A patch of protein surface that mixes arginines, acidic side chains, small hydrophobic groups and exposed backbone asks a binder to match several kinds of chemistry at once. Such a patch, on the strands and loops of a phage head-tail joining protein from Sphingomonas, was the target for this antibody Fv. All the structures were modelled, so every effect on binding is a prediction, not a measurement.

Target sequence: MTVSAGELRHRIDIVRSAKTPTGRGGFTETVATIAGNVAAKVEGLTGTEAVKEKVLRGVRVYRLTIRWRPGILTSDRISYSGDPEPLNIRSAVDLDGRRRWLVIHADTEA

Starting antibody: VH: QVQLVQSGAEVKKPGSSVKVSCKVSGGSFSKDPINWVRQAPGQGLEWMGRILLIFGVINYAQKFQGRVTITADESTSTAYMELSSLRSEDTAVYYCARRDEGASMSIWGQGTMVTVSS VL: DIQMTQSPSSLSASVGDRVTITCQASQDIDIDLNWYQHKPGKAPNLLISDASSLYTGVPSRFSGSGSGTHFTFTISSLQPEDIATYYCQHEAYGESITFGQGTKLEIK

A model of the two together, with the target as the first chain:
Amino acid sequence: MTVSAGELRHRIDIVRSAKTPTGRGGFTETVATIAGNVAAKVEGLTGTEAVKEKVLRGVRVYRLTIRWRPGILTSDRISYSGDPEPLNIRSAVDLDGRRRWLVIHADTEA
Amino acid sequence: QVQLVQSGAEVKKPGSSVKVSCKVSGGSFSKDPINWVRQAPGQGLEWMGRILLIFGVINYAQKFQGRVTITADESTSTAYMELSSLRSEDTAVYYCARRDEGASMSIWGQGTMVTVSS
Amino acid sequence: DIQMTQSPSSLSASVGDRVTITCQASQDIDIDLNWYQHKPGKAPNLLISDASSLYTGVPSRFSGSGSGTHFTFTISSLQPEDIATYYCQHEAYGESITFGQGTKLEIK
């Protein structure tokens, strides 16, 4: 798969939740932006057997391509303007092992 | 077409506060962050802060930390910026701005003139 | 904080001239730099994103180049409607947005 910079036509924000103990047996959740205004290629997926099953349950599935960067966790979430719901990251993979492109699979399933 | 419509001009006294509204119409309220930018007469553009609505994450410019509060009301599709302890130097046009698909800050409100005078 | 310094602060040129404005970042920002046009009484307009990508509907006489710490914005043939103040802008990832101080462009 080949990616060019001109294909990164969308902007996304990547956020991380952390739970902080309250000292009373509970937790306070905080959310921080890990990466903001990230240029991305965003593709809705409908074609594979695994994707079809999620689509039948009403889950929207995306492949997002960004410039390679370290530090993205599968527990992170994405804000994408084309979908009002958070996208939950399922994988983030260096496309060709050359640290140029990061390919992220994410969906609306909690 | 997404539009940002801001509240009208205000005249304020030093030491008071101003709250500027920014209503999002023609699109989803929560899709993208909303930024606040101002320009004082004879000065350049100054970023004040940003709210990422879907997660409620807020960032403030260091210069305004402690005096600026950014909030949002999803039921009315309106973001707010409140600047407290106003000084004459806070006389400026205040803008809200939002990125479009594939661009940084490409959608801007019309601006709100705030005049601080005794 | 990353600081953005534009040169020159003001500029006068004739219709048809080639105009060049530069922006210097205090540290390496790769290509994460945008250019805006701002006319009095109007909201700012985005012209160029990511150092060189022309925003939709922007005339082709506008261009940008550069990476790292040194960036150039060019108007190839100045038109009367290009009278404005021009700003470079950088967004620190998940933190802050910084504008250059602006370059005021006038027609001789």

HC and LC mark the antibody's heavy and light chains, and residues with neither label belong to the target. Numbering runs sequentially along each chain. Each step was built on the running best and compared with it.

The first step changed HC lysine 31 to arginine, HC aspartate 32 to asparagine, HC glycine 102 to phenylalanine and LC aspartate 32 to asparagine. HC Lys31 had rested against Ser81, HC Asp32 had grazed it, and HC Gly102 had shared a backbone hydrogen bond with Arg9. LC Asp32 had no stable partner.

Predicted affinity increased, and all four substitutions were kept. HC Arg31 lay along Ser81, Asp83 and Pro84 and hydrogen-bonded to Ser79 and the backbones of Ser81 and Asp83, while the backbone of HC Phe102 bonded to Arg11. Arginine's broad set of hydrogen-bond donors plausibly suited that loop, though no single substitution could be credited.

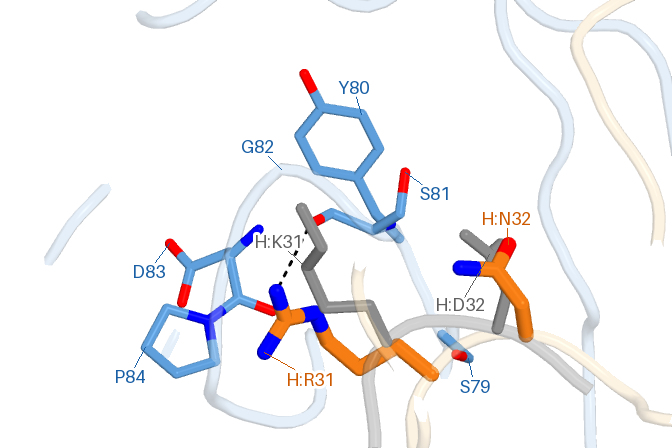
HC lysine 31 to arginine and HC aspartate 32 to asparagine beside target Ser79 through Pro84, with old side chains gray, new ones orange and target residues blue. Only one of the repeated predictions is pictured each time, with dashes for its possible hydrogen bonds; a bond that most other predictions lack is treated as absent in the text.

LC serine 53 to aspartate altered a position with no lasting target contact. Predicted affinity held about level, and serine stayed. The added charge found no partner either.

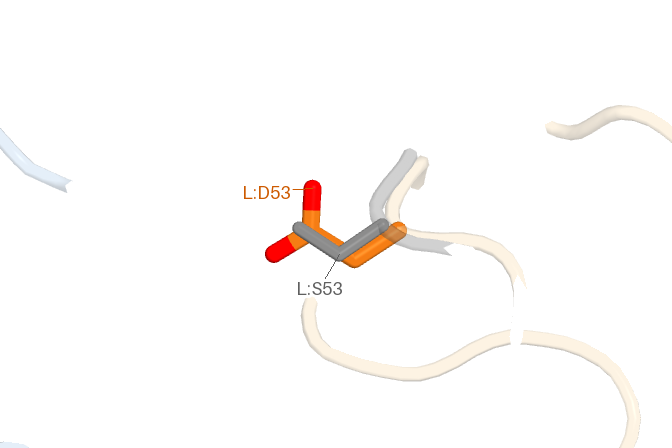
LC serine 53 to aspartate, with no target residue near enough to draw.

LC tyrosine 93 to leucine replaced a ring that lay against Arg69. The modelled interaction was essentially unchanged, and tyrosine was retained. Leucine only brushed Arg69, suggesting that close packing there was dispensable.

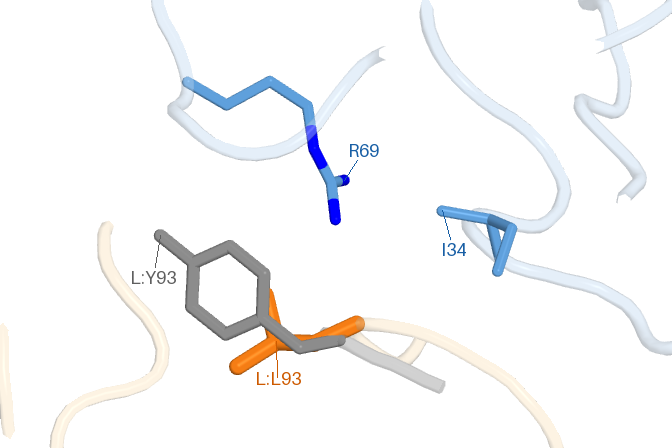
LC tyrosine 93 to leucine near target Ile34 and Arg69.

The next step combined HC aspartate 100 to glycine, HC glutamate 101 to aspartate, HC serine 104 to lysine and LC glycine 94 to lysine. Both acids had lightly touched Arg11, with HC Glu101 also reaching Arg9. HC Ser104 had sat against Asn37, and LC Gly94 had skimmed Thr33, Ile34 and Gly36.

Predicted affinity decreased sharply, and the set was dropped. The antibody could no longer be placed reliably. Added positive charge near the target's arginines may have contributed.

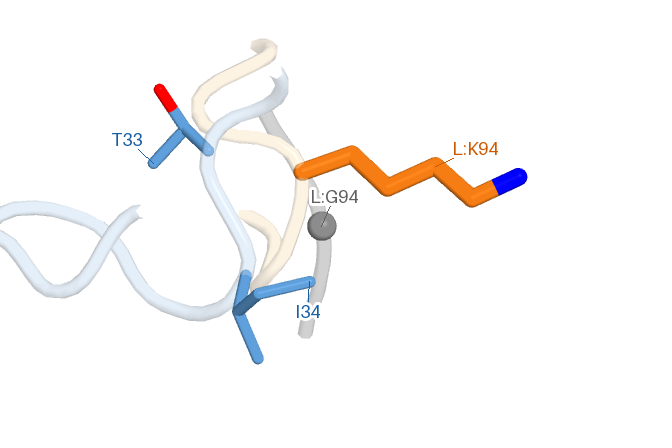
LC glycine 94 to lysine, overlaid on the earlier pose near target Thr33 and Ile34.

HC methionine 105 to leucine changed a residue without a consistent target contact. The modelled interaction got stronger, making this the running best. Leucine had no steady partner either, but HC Asn59 gained a hydrogen bond to Thr33 and the LC Ala92 backbone gained one to Arg69, while bonds from HC Ser28 to Ser81 and HC Arg99 to Asn37 disappeared. The benefit was presumably indirect.

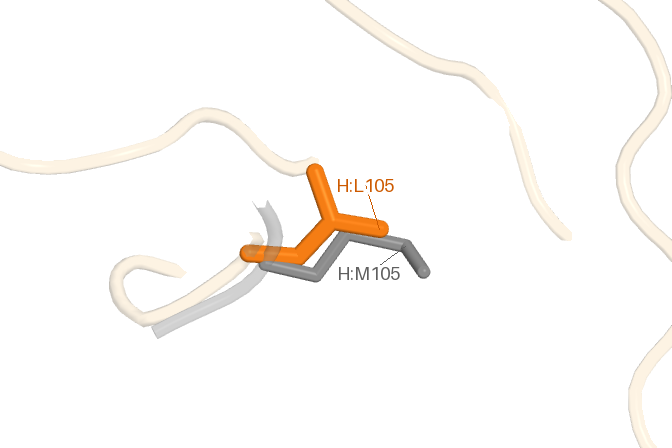
HC methionine 105 to leucine, with no target residue in drawing range.

HC phenylalanine 55 to isoleucine replaced a ring nestled among Val15, Arg77, Ile78, Ser79 and Pro86. This substitution was expected to help and was carried forward. Isoleucine kept all those neighbours except Ile78, and LC Glu91 gained a backbone hydrogen bond with Gly36. A more compact hydrophobic group may have let the antibody settle better.

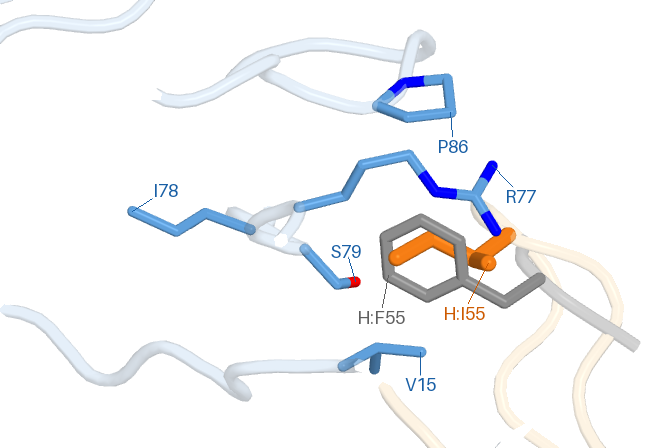
HC phenylalanine 55 to isoleucine among target Val15, Arg77, Ile78, Ser79 and Pro86.

HC leucine 52 to isoleucine moved the branch point of a side chain lying against Asp13. Predicted affinity hardly moved, so leucine remained. Isoleucine preserved that contact, as its similar size would suggest.

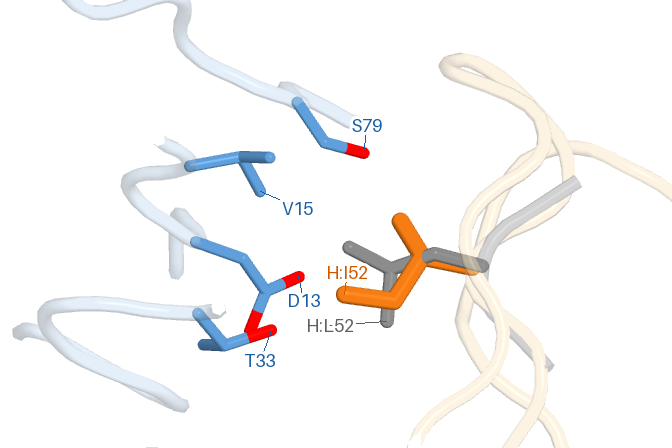
HC leucine 52 to isoleucine near target Asp13, Val15, Thr33 and Ser79.

HC proline 33 to methionine changed a residue that only grazed Asp13. The modelled interaction got much weaker, and proline stayed. No dependable binding geometry emerged. Proline's rigidity may have shaped the loop, or methionine may have lacked room.

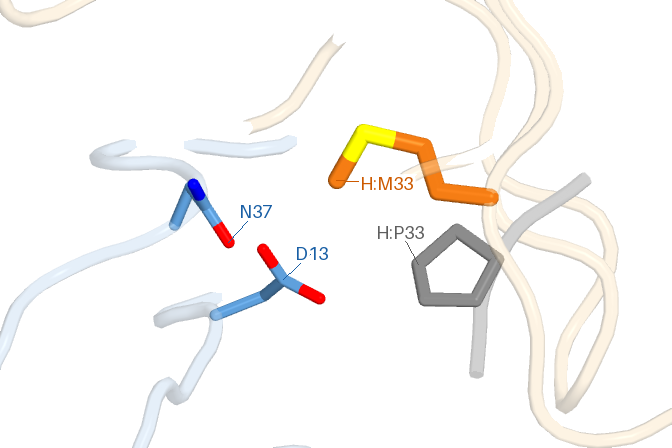
HC proline 33 to methionine near target Asp13 and Asn37.

Another step joined HC arginine 31 to serine, HC phenylalanine 102 to leucine, LC aspartate 50 to glutamate and LC glycine 94 to phenylalanine. HC Arg31 had contacted Ser81, Asp83 and Pro84, and HC Phe102 had contacted Arg9 and Arg11. LC Asp50 had formed a salt bridge with Arg11, and LC Gly94 a backbone hydrogen bond with Ile34.

The combination was expected to hurt badly and was discarded. LC Glu50 kept the salt bridge, but HC Ser31 merely leaned on Ser81, HC Leu102 lost Arg9, and LC Phe94 lost the Ile34 bond. The light chain's contacts with Arg67 also went. These losses probably added up, though their shares could not be separated.

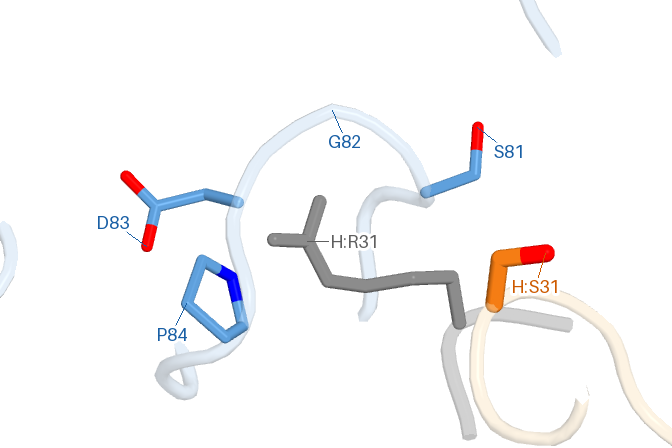
HC arginine 31 to serine beside target Ser81 through Pro84.

LC isoleucine 31 to phenylalanine enlarged a side chain resting on Arg67. Predicted affinity decreased, and the running best stood. The ring still met Arg67, and the contacts offered no clear explanation.

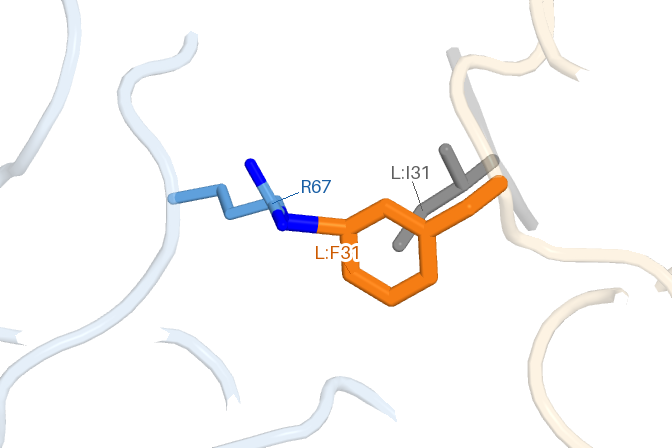
LC isoleucine 31 to phenylalanine beside target Arg67.

HC arginine 99 to lysine kept the charge of a residue that lay against Arg11 and formed a salt bridge with Asp13. A large decrease in predicted affinity ruled it out, and the complex could not be modelled with confidence. Charge alone was apparently insufficient, perhaps because lysine lacks arginine's reach and flat guanidinium group.

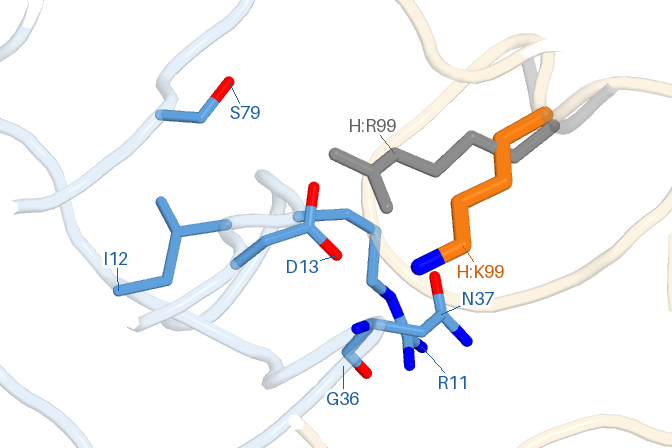
HC arginine 99 to lysine, overlaid on the earlier pose near target Arg11, Asp13 and Asn37.

HC asparagine 59 to tyrosine replaced a hydrogen-bond partner of Thr33. The modelled interaction got weaker, so asparagine was kept. Tyrosine still bonded to Thr33 and added packing from Val31 through Thr33, leaving the decline unexplained by contacts.

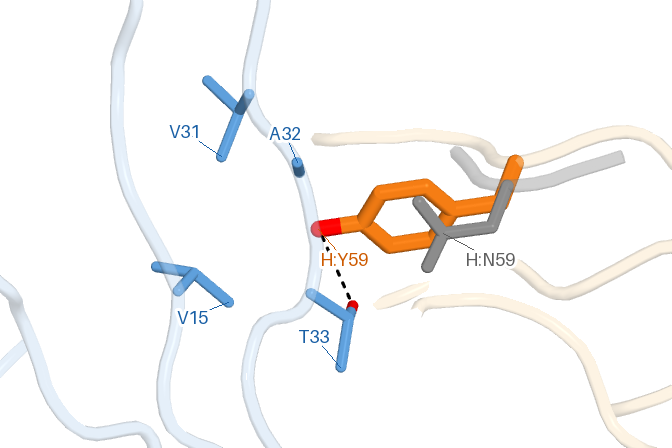
HC asparagine 59 to tyrosine near target Val15, Val31, Ala32 and Thr33.

HC serine 104 to phenylalanine put a ring where serine now just brushed Asn37. Predicted affinity decreased steeply, and the substitution was rejected. The antibody's placement became uncertain. Limited space would fit both this result and the earlier combination that put lysine here.

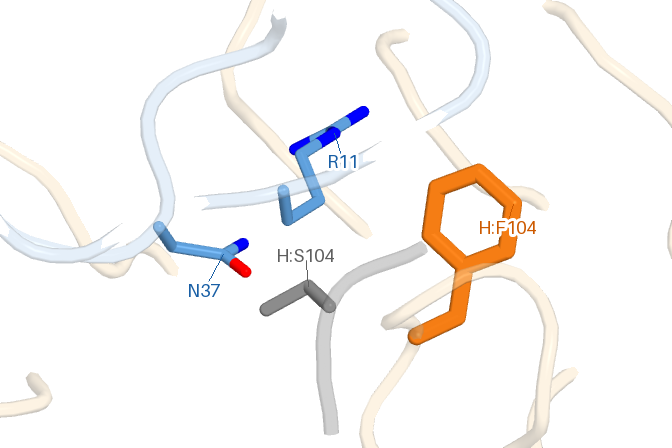
HC serine 104 to phenylalanine near target Arg11 and Asn37.

HC alanine 103 to glutamine lengthened a residue in light contact with Arg11 and Asn37. It was expected to make little difference, and alanine stayed. Glutamine touched the same pair just as faintly, so its extra length seemed to go unused.

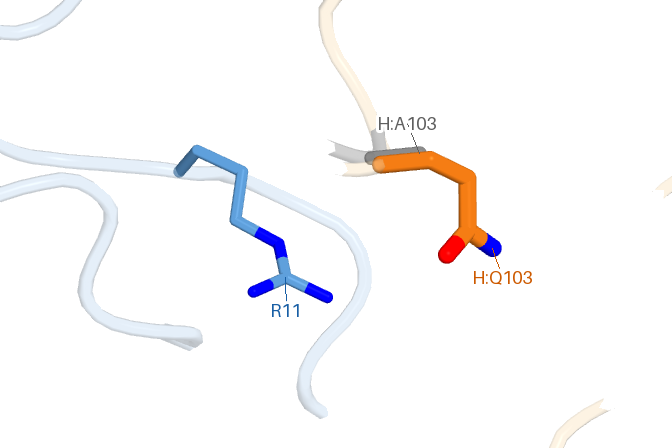
HC alanine 103 to glutamine beside target Arg11.

HC leucine 52 to phenylalanine revisited the position against Asp13. The modelled interaction became far weaker, and leucine was retained. The ring reached Asp13 and Ser79, but HC Ile54 lost Glu85 and Pro86, and HC Arg31 lost Asp83. Since isoleucine had been tolerated, the extra bulk probably displaced its neighbours.

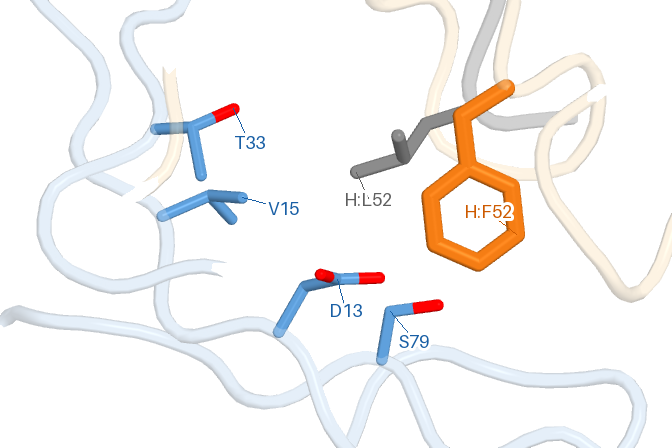
HC leucine 52 to phenylalanine near target Asp13, Val15, Thr33 and Ser79.

HC valine 57 to threonine came together with LC aspartate 50 to tyrosine, LC alanine 92 to arginine and LC glycine 94 to alanine. The originals had supplied, respectively, packing against Val31, the Arg11 salt bridge, and backbone hydrogen bonds to Arg69 and Ile34.

Predicted affinity decreased greatly, and none was kept. No trustworthy arrangement of the complex emerged. Removing an acid near Arg11 while adding a positive charge near Arg69 was one possible cause.

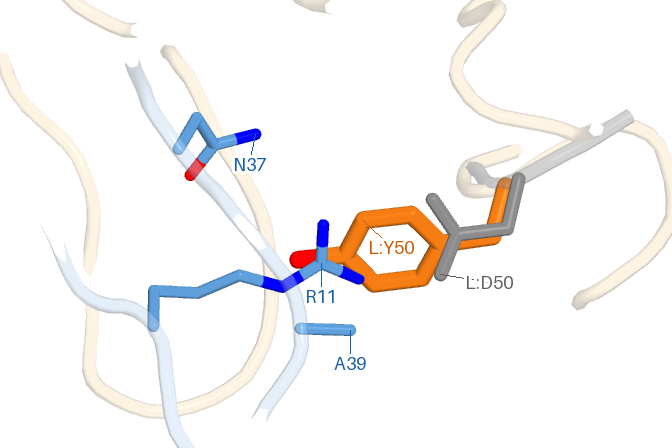
LC aspartate 50 to tyrosine, overlaid on the earlier pose near target Arg11, Asn37 and Ala39.

HC arginine 50 to tryptophan replaced a residue that scarcely reached Thr33. It was expected to hurt severely, and arginine remained. Tryptophan packed against Thr33, but despite some gains elsewhere, HC Ile55 lost Arg77 and the LC backbone lost its bonds to Gly36 and Arg69. The large ring may have shifted how both chains sat.

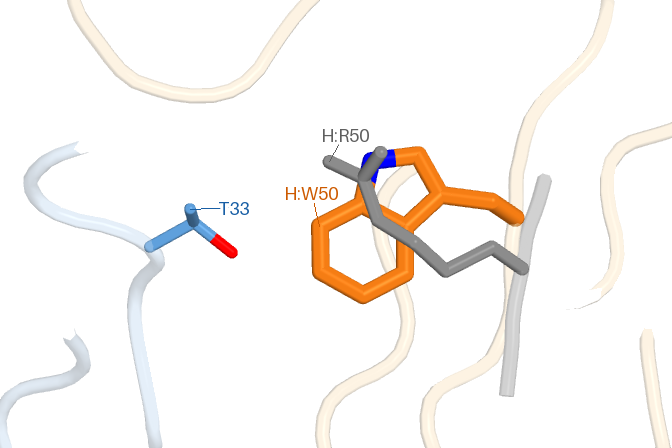
HC arginine 50 to tryptophan beside target Thr33.

LC aspartate 30 to arginine reversed the charge of Arg67's salt-bridge partner. The modelled interaction got much weaker, and the substitution was dropped. LC Arg30 hydrogen-bonded to the Trp68 backbone, but the salt bridge and the packing of LC Ile31 against Arg67 vanished, consistent with repulsion between like charges.

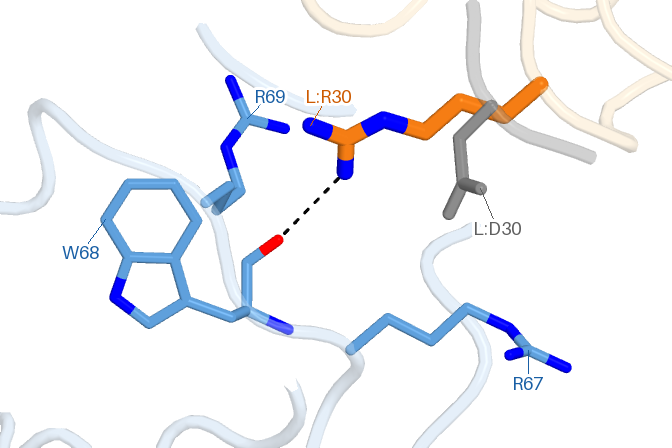
LC aspartate 30 to arginine near target Arg67, Trp68 and Arg69.

The overall best design carried HC Arg31, HC Asn32, HC Ile55, HC Phe102, HC Leu105 and LC Asn32. Its predicted affinity was far higher than at the start, and its interface was modelled with confidence.

Final antibody: VH: QVQLVQSGAEVKKPGSSVKVSCKVSGGSFSRNPINWVRQAPGQGLEWMGRILLIIGVINYAQKFQGRVTITADESTSTAYMELSSLRSEDTAVYYCARRDEFASLSIWGQGTMVTVSS VL: DIQMTQSPSSLSASVGDRVTITCQASQDIDINLNWYQHKPGKAPNLLISDASSLYTGVPSRFSGSGSGTHFTFTISSLQPEDIATYYCQHEAYGESITFGQGTKLEIK

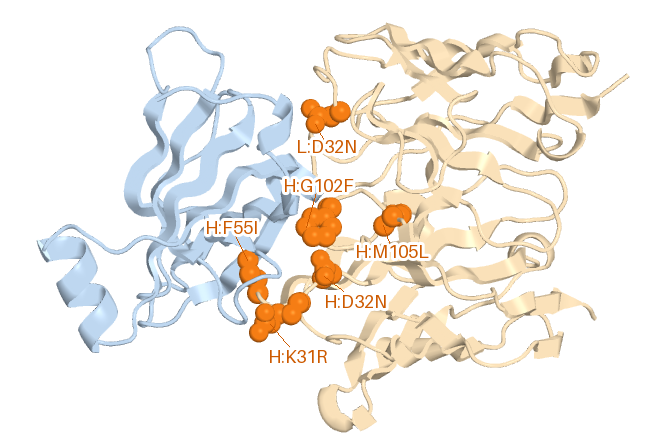
The final complex, with the target pale blue, the antibody pale orange and side chains that differ from the start as orange spheres.

For this target, the predictions favored matched charges: HC Arg99, specifically arginine, against Asp13, and acids at LC 30 and LC 50 facing Arg67 and Arg11. They favored medium aliphatic side chains at HC 52, HC 55 and LC 31, with HC Ile55 covering Val15, Arg77, Ser79 and Pro86, and leucine in a supporting role at HC 105. HC Arg31 along the Ser81 loop, HC Asn59 at Thr33, and backbone hydrogen bonds to Arg11, Ile34, Gly36 and Arg69 rounded out the modelled interface, though HC 31 and LC 50 were never varied alone.

The predictions argued against a positive charge at LC 30, methionine in place of HC Pro33, and aromatic rings at LC 31 or HC 50, 52, 59 and 104, even where a ring added contacts.